# Minibinder variants against an AraC effector-binding domain-containing protein

The target is an AraC effector-binding domain-containing protein: MEILEIDGFKICGLKTRTKNTDEINGDGKIPALWAKFTKEFYDGKSEIYSVYCSYENGVNGLYDLFIGTKSLCPGGEILEIKSGKYAVFSFPNEPQNVAKFWGEIWKYFEGSKLNRAYETDFEKYLNEKIEIYISIK

Starting binder: SFNAAGLEGFFYALMVSLAESLRKDGYSLKEFRELAGDFVLEVTKNLKKYANMTKKELDELIEEFYKRKQ

Here is the predicted structure of the unmutated complex.
């Protein structure tokens, strides 16, 4: 885990509002969000940002999931990734384990003096690793 | 505890792999949206079949998808 100061930036894409229990139960919105993003908005080359924001009650309630890129996309929505401090966690490029990686992050914060800000949290895919950026106070 | 991040991680990895594969083969943006979009829709119809795949299995599935669309 590494703490980084990040300048804010804007992405263009789509969002949906959901909660984890809906996604687990098959009443979720994430698959349809990706289908629409792929068909209508993605340029096929820009780096994709998956952003969790607008938390109602931390990890237990509703939140927005926004997918987008830095490239402009006609008809898309704009999201600002907030400037500030982030705890950055690095994991192997194992997409089947991303839920487990989030579980490890939650456990880390239970024992830590760091406090999550619940502003914008995002996943970044690299060739050899997955980085998860957690906004902190 | 489980959350939606597992589904998000799967679709993120799928999209990156599709984009890389189609770009290497010189597919246009229109072709990318059609081919990648159709594949994403097929996956959403049967998430239980696909959502637990490793990256290697996803890469192999994408190669098979290309063969069916040629």
């Amino acid at each position: 885990m590494e703490i980084l100061e990040i300048d804010g930036f804007k992405i263009c894409g789509l969002k949906t509002r959901t909660k984890n229990t809906d996604e687990i139960n098959g009443d979720g919105k994430i698959p349809a969000l990706w289908a629409k993003f792929t068909k209508e908005f993605y340029d096929g080359k820009s780096e994709i940002y998956s952003v969790y924001c607008s938390y109602e009650n931390g990890v237990n309630g509703l939140y927005d999931l926004f997918i987008g890129t830095k490239s402009l996309c006609p008809g898309g929505e704009i999201l600002e990734i907030k400037s500030g401090k982030y705890a950055v966690f690095s994991f192997p490029n194992e997409p089947q384990n991303v839920a487990k990686f989030w579980g490890e992050i939650w456990k880390y914060f239970e024992g830590s003096k760091l406090n999550r800000a619940y502003e914008t949290d995002f996943e970044k895919y690299l060739n050899e690793k997955i980085e998860i950026y957690i906004s902190i106070k | 505890s489980f959350n939606a991040a597992g589904l998000e991680g799967f679709f993120y990895a799928l999209m990156v792999s599709l984009a890389e594969s189609l770009r290497k083969d010189g597919y246009s943006l229109k072709e990318f949206r059609e081919l990648a979009g159709d594949f994403v829709l097929e996956v959403t119809k049967n998430l239980k079949k696909y959502a637990n795949m490793t990256k290697k299995e996803l890469d192999e599935l994408i190669e098979e998808f290309y063969k069916r669309k040629q």

All structures and outcomes here are computed predictions, so real binding may differ.

## A to W at position 13

Binder A13, in helix 1, touches target loop residue P95. The predicted consequence of putting W here is greatly strengthened binding. W13 keeps P95 and reaches target Q96, so the broad ring probably covers loop surface that a methyl group cannot. This variant becomes the current lead.

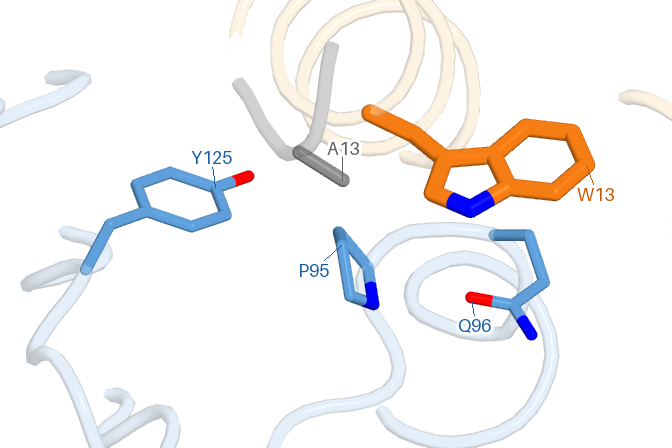
A to W at position 13 beside target P95, Q96 and Y125, with the old side chain gray, the new one orange and target residues blue. Dashes in these pictures mark polar contacts in a single prediction; the discussion ignores those that don't recur across predictions.

## A to Y at position 5

Binder A5, in helix 1, rests against target W102. Introduced here, Y is a setback for predicted binding, and A5 stays. Y5 adds target N20, Y52 and W106, including a backbone hydrogen bond to Y52. These extra contacts do not explain the decline.

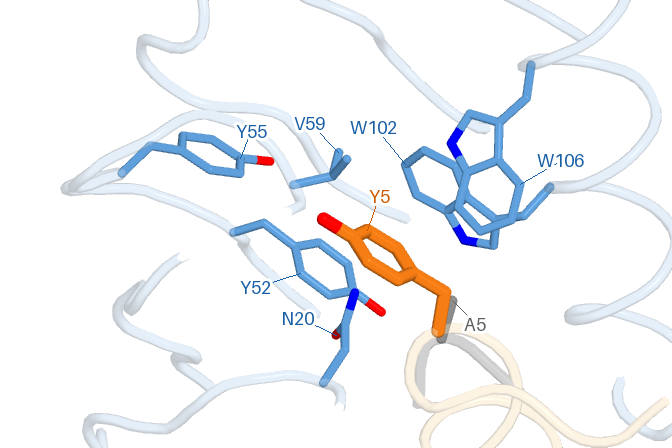
A to Y at position 5, with target N20, Y52, W102 and W106.

## E to L at position 8

Binder E8, in helix 1, hydrogen-bonds to target W34 and S50 and touches L65. The sequence containing L is predicted to bind more loosely and is dropped. L8 meets target I30, W34, Y52, L65 and I67, but its side chain cannot hydrogen-bond. The added nonpolar contact apparently fails to replace those polar interactions.

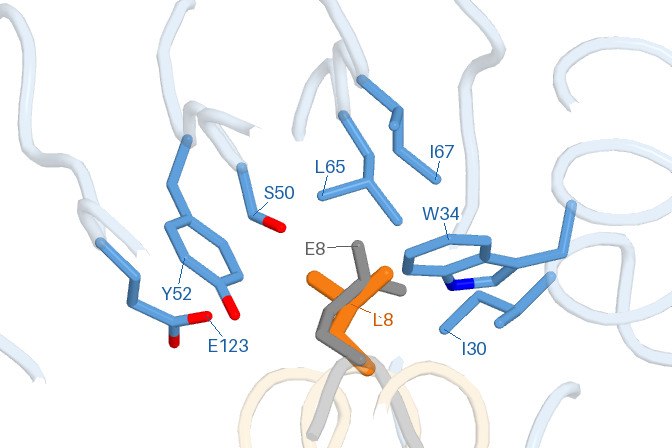
E to L at position 8, with target W34, S50, Y52 and L65.

## M to W at position 15 and L to T at position 29

Binder M15, in helix 1, lies against target W34, T38, Y42 and I48, while binder L29, in helix 2, touches target D43. When you put both edits in, predicted affinity falls sharply, so neither is kept. W15 retains its neighbours and hydrogen-bonds to target T38, while T29 only grazes target D43 and G44. The rigid ring may fit less comfortably than flexible methionine, but either edit could be responsible.

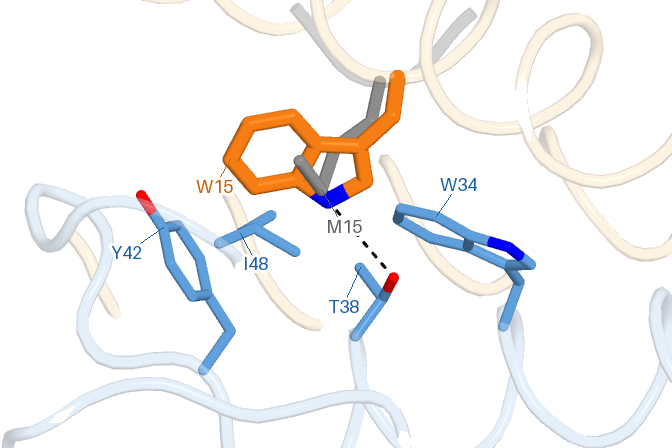
M to W at position 15, with target W34, T38, Y42 and I48.

## V to I at position 40

Binder V40, in helix 2, contacts target W34 and A35. With I included, the binder is expected to outbind the current lead, and the edit carries forward. I40 itself touches only target A35. Elsewhere, binder L7 gains target E23, binder A19 and L29 gain target Y42, and binder D38 loses its salt bridge to target K39. The extra methyl group may help by shifting how the helices sit.

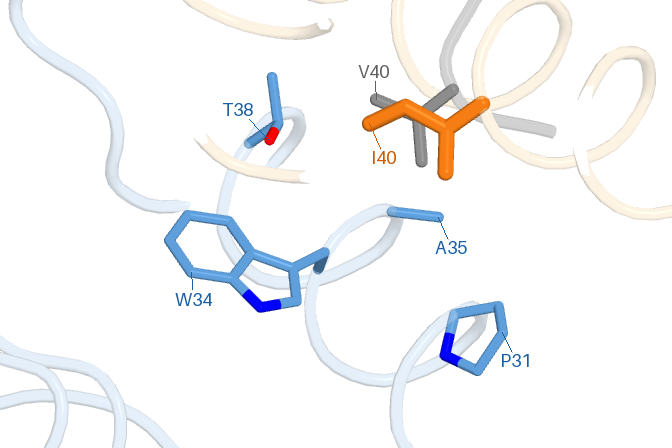
V to I at position 40, with target P31, W34, A35 and T38.

## F to Y at position 11 and R to Y at position 33

Binder F11, in helix 1, sits against target I30, P31 and W34. Binder R33, in helix 2, touches target K39 and hydrogen-bonds to the backbone of target Y42. The modelled consequence of the pair is greatly weakened binding, and both are dropped. Y11 keeps the same partners, while Y33 lies against target Y42 and G44 without the hydrogen bond. Losing that bond or placing a hydroxyl in a nonpolar patch could each be costly.

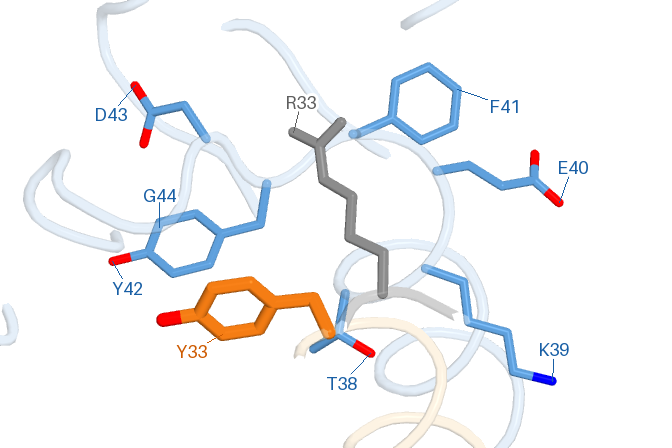
R to Y at position 33, with target K39, Y42 and G44.

## N to Y at position 3

Binder N3, in the loop before helix 1, touches target I24. Introduced here, Y is a neutral change for predicted binding, so N3 stays. The ring finds no further partner, which may be why its size adds nothing.

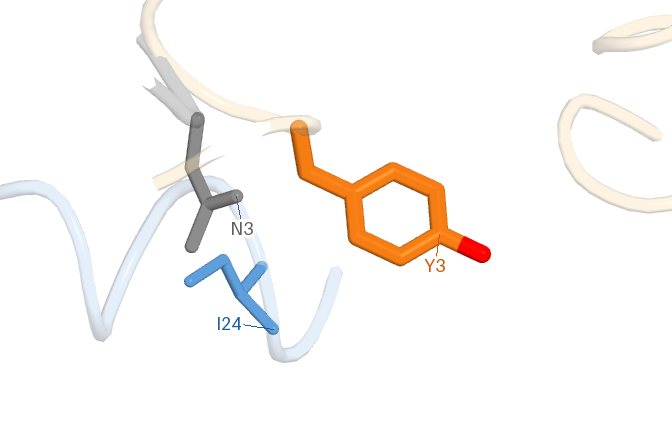
N to Y at position 3, with target I24.

## Y to E at position 12

Binder Y12, in helix 1, spans target W34, I48, P95 and Y125. The sequence containing E is predicted to bind far more loosely, and Y12 stays. E12 gains a hydrogen bond to target S50, but loses I48 and P95 and sits near target E123. Lost aromatic packing and repulsion between the acids probably both contribute.

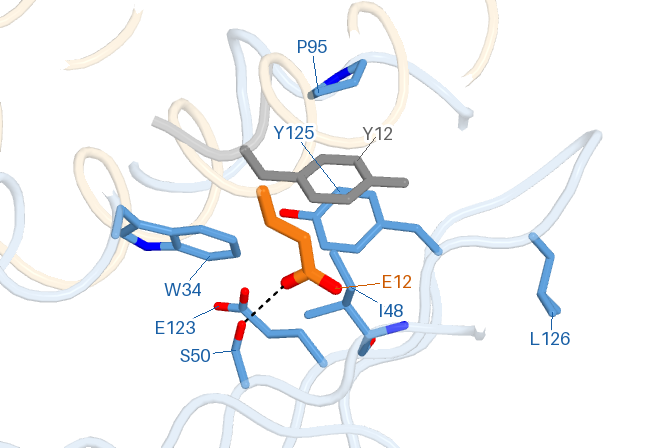
Y to E at position 12, with target W34, I48, S50, P95, E123 and Y125.

## N to W at position 3

Binder N3 still has target I24 as its neighbour. When you put W into this loop, predicted affinity holds, and the current lead is unchanged. Like tyrosine, W3 reaches only I24, suggesting a tolerant position at the edge of the interface.

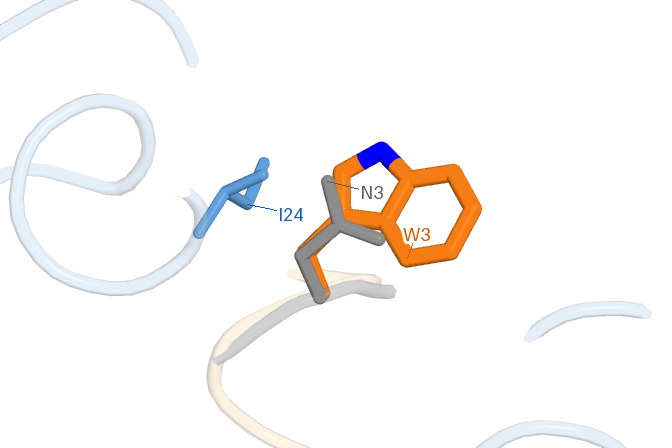
N to W at position 3, with target I24.

## E to N at position 8 and F to I at position 32

Binder E8 hydrogen-bonds to target W34 and S50, and binder F32, in helix 2, touches target T38 and Y42. With both edits included, the binder is expected to outbind the current lead, and both carry forward. N8 hydrogen-bonds to target W34 and Y52. I32 keeps target Y42, while neighbouring binder R33 settles against target T38, F41 and Y42.

Unlike leucine, the amide preserves hydrogen bonding while removing a negative charge that lies near target E123 in the starting design. That is a plausible benefit, but neither edit is tested alone.

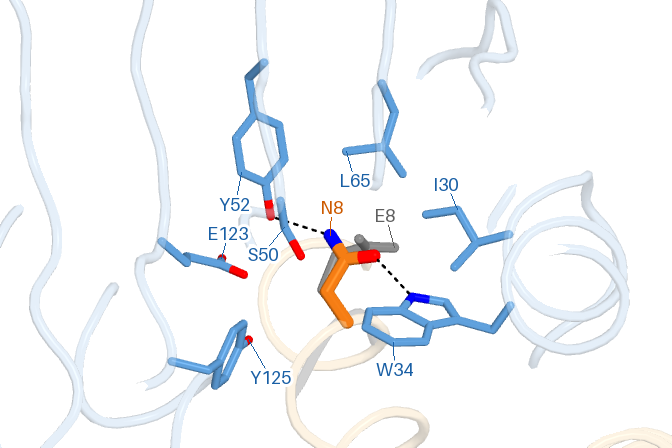
E to N at position 8, with target W34, S50, Y52 and E123.

## A to Y at position 5, on the updated lead

Binder A5 still contacts target W102. This time, the predicted consequence of Y is preserved binding, and A5 stays. Y5 touches target Y52, W102 and W106, again with a backbone hydrogen bond to Y52. The contrast with the earlier result suggests that its effect depends on the surrounding binder sequence.

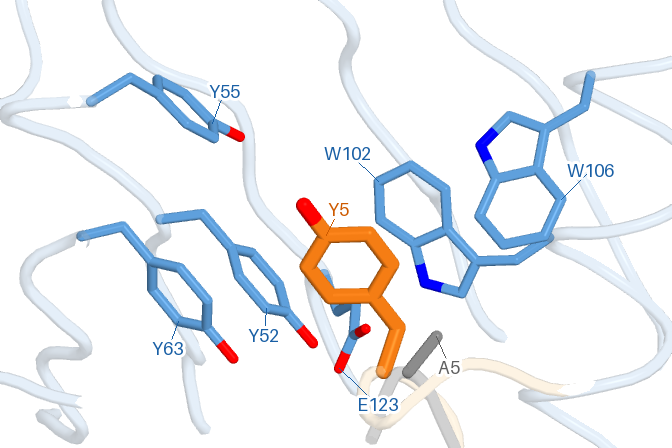
A to Y at position 5, with target Y52, W102 and W106.

## W to L at position 13

Binder W13 covers target P95 and Q96. Introduced in its place, L is a setback for predicted binding, so W13 stays. L13 reaches the same residues, but probably covers less of their surface. That would fit tryptophan's advantage over alanine too.

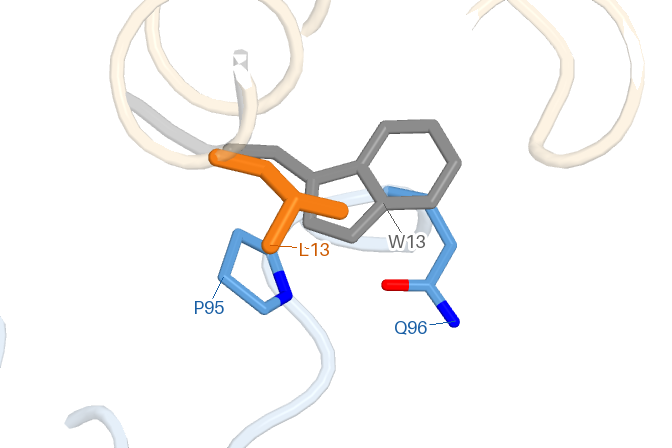
W to L at position 13, with target P95 and Q96.

## T to S at position 44

Binder T44, in helix 2, touches target P31. The sequence containing S is predicted to bind about as tightly, and T44 stays. S44 keeps that contact, so threonine's methyl group seems dispensable.

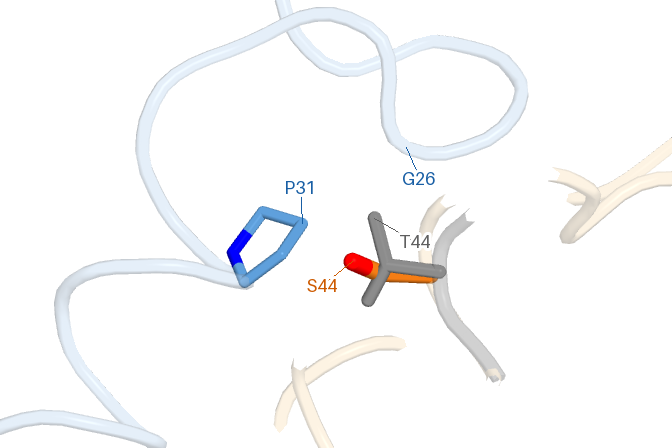
T to S at position 44, with target G26 and P31.

## G to L at position 9

Binder G9, in helix 1, makes a backbone hydrogen bond to target Y125. When you put L here, predicted affinity falls steeply, and the edit is dropped. L9 contacts target E94, P95, V98 and Y125, but the hydrogen bond disappears. Binder N8, F11 and Y12 also lose target S50, I30 and P95, respectively. The side chain likely wedges the helix out of a close fit that glycine allows.

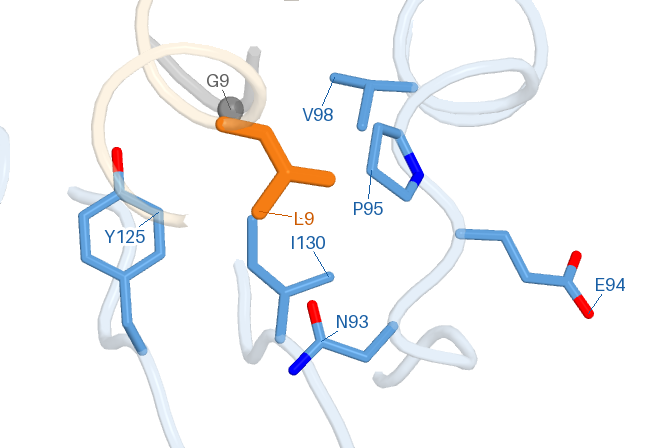
G to L at position 9, with target E94, P95, V98 and Y125.

## L to K at position 29

Binder L29 lies against target Y42 and D43. With K included, the binder is expected to track the current lead closely, and L29 stays. K29 loses Y42 and touches D43 without forming a salt bridge, so the opposite charge seems to offer little.

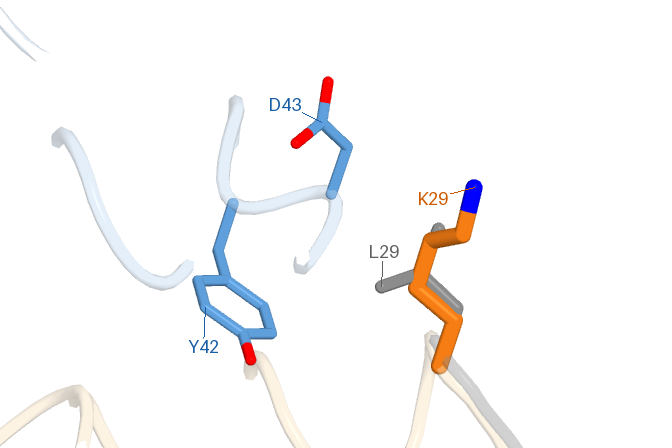
L to K at position 29, with target Y42 and D43.

## E to W at position 34

Binder E34, in helix 2, forms a salt bridge with target K39. The computed consequence of switching to W is essentially unchanged binding, and E34 stays. The ring only brushes K39, suggesting that the lost bridge contributes little, as is common for exposed charge pairs.

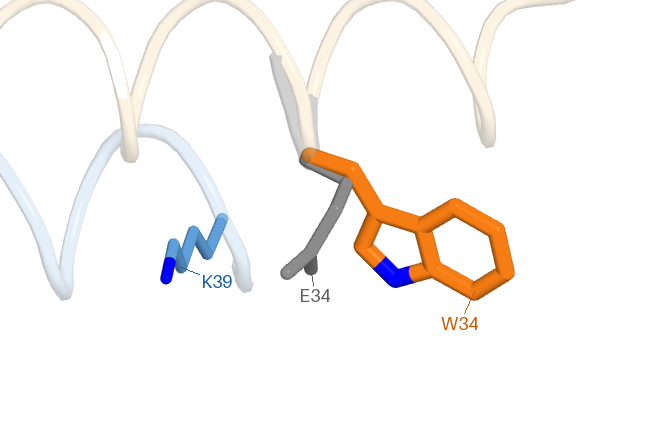
E to W at binder position 34, with target K39.

## A to T at position 36

Binder A36, in helix 2, scarcely reaches target T38. Introduced here, T is neutral for predicted binding and is not kept. T36 makes fuller contact with T38, but binder F11 loses target I30 and binder I40 loses target W34. The gains and losses may cancel.

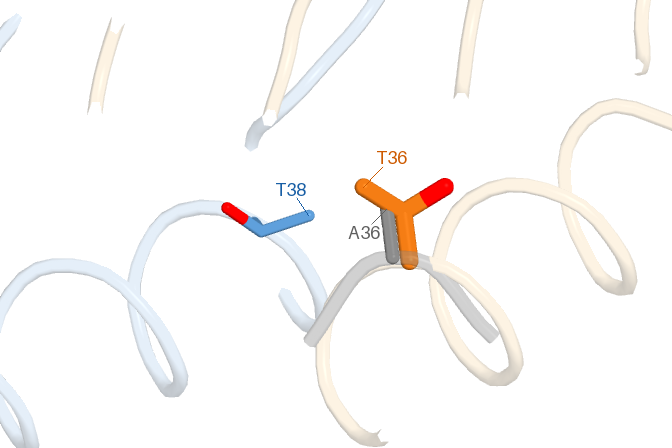
A to T at position 36, with target T38.

## A to Y at position 5 and T to S at position 44

Binder A5 and T44 touch target W102 and P31, respectively. The sequence containing both edits is predicted to bind with much the same tightness, so neither is kept. Y5 adds target Y52, V59 and W106, and S44 retains P31. Each is neutral alone on this lead, and they appear not to reinforce each other.

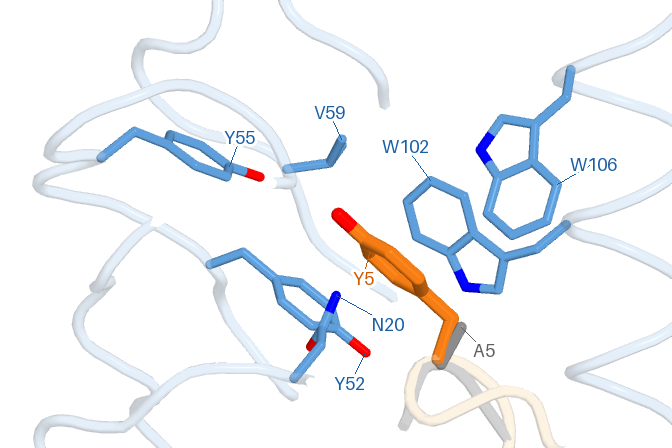
A to Y at position 5, with target Y52, V59, W102 and W106.

## The best design and what the predictions favor

The best variant carries E to N at position 8, A to W at position 13, F to I at position 32 and V to I at position 40. Its predicted binding is far better than the starting design's.

Final binder: SFNAAGLNGFFYWLMVSLAESLRKDGYSLKEIRELAGDFILEVTKNLKKYANMTKKELDELIEEFYKRKQ

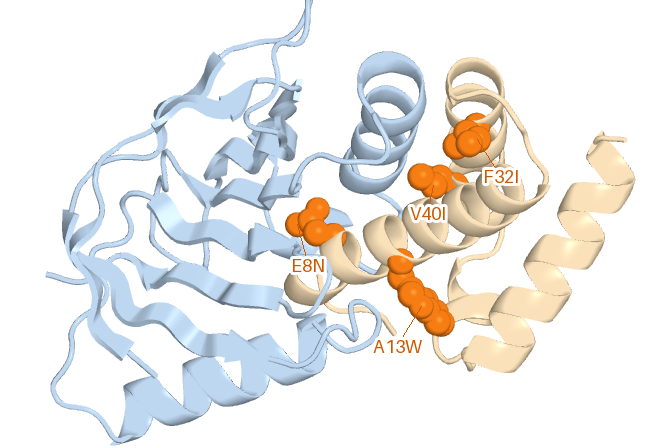
The final complex, with the target pale blue, the binder pale orange and side chains that differ from the start as orange spheres.

The predictions favor a closely seated binder helix 1. It has a neutral hydrogen-bonding residue at position 8 facing target W34 and Y52, glycine at 9 beside target Y125, an aromatic at 12, and a broad ring at 13 over target P95 and Q96. Binder F11 and M15 complete the nonpolar face around target W34, though their replacements are tested only in paired edits.

In binder helix 2, the predictions favor isoleucine at 40, and at 32 in combination with N8. Binder R33 is worth retaining for its hydrogen bond to the target backbone, again on paired evidence. Binder positions 3, 29, 34, 36 and 44 tolerate the single edits tried, and tyrosine at 5 brings no advantage over alanine.

The modelled results argue against bulk at binder position 9, an acid at 12, a purely nonpolar side chain at 8 and a smaller residue at 13, even when the replacement makes new contacts.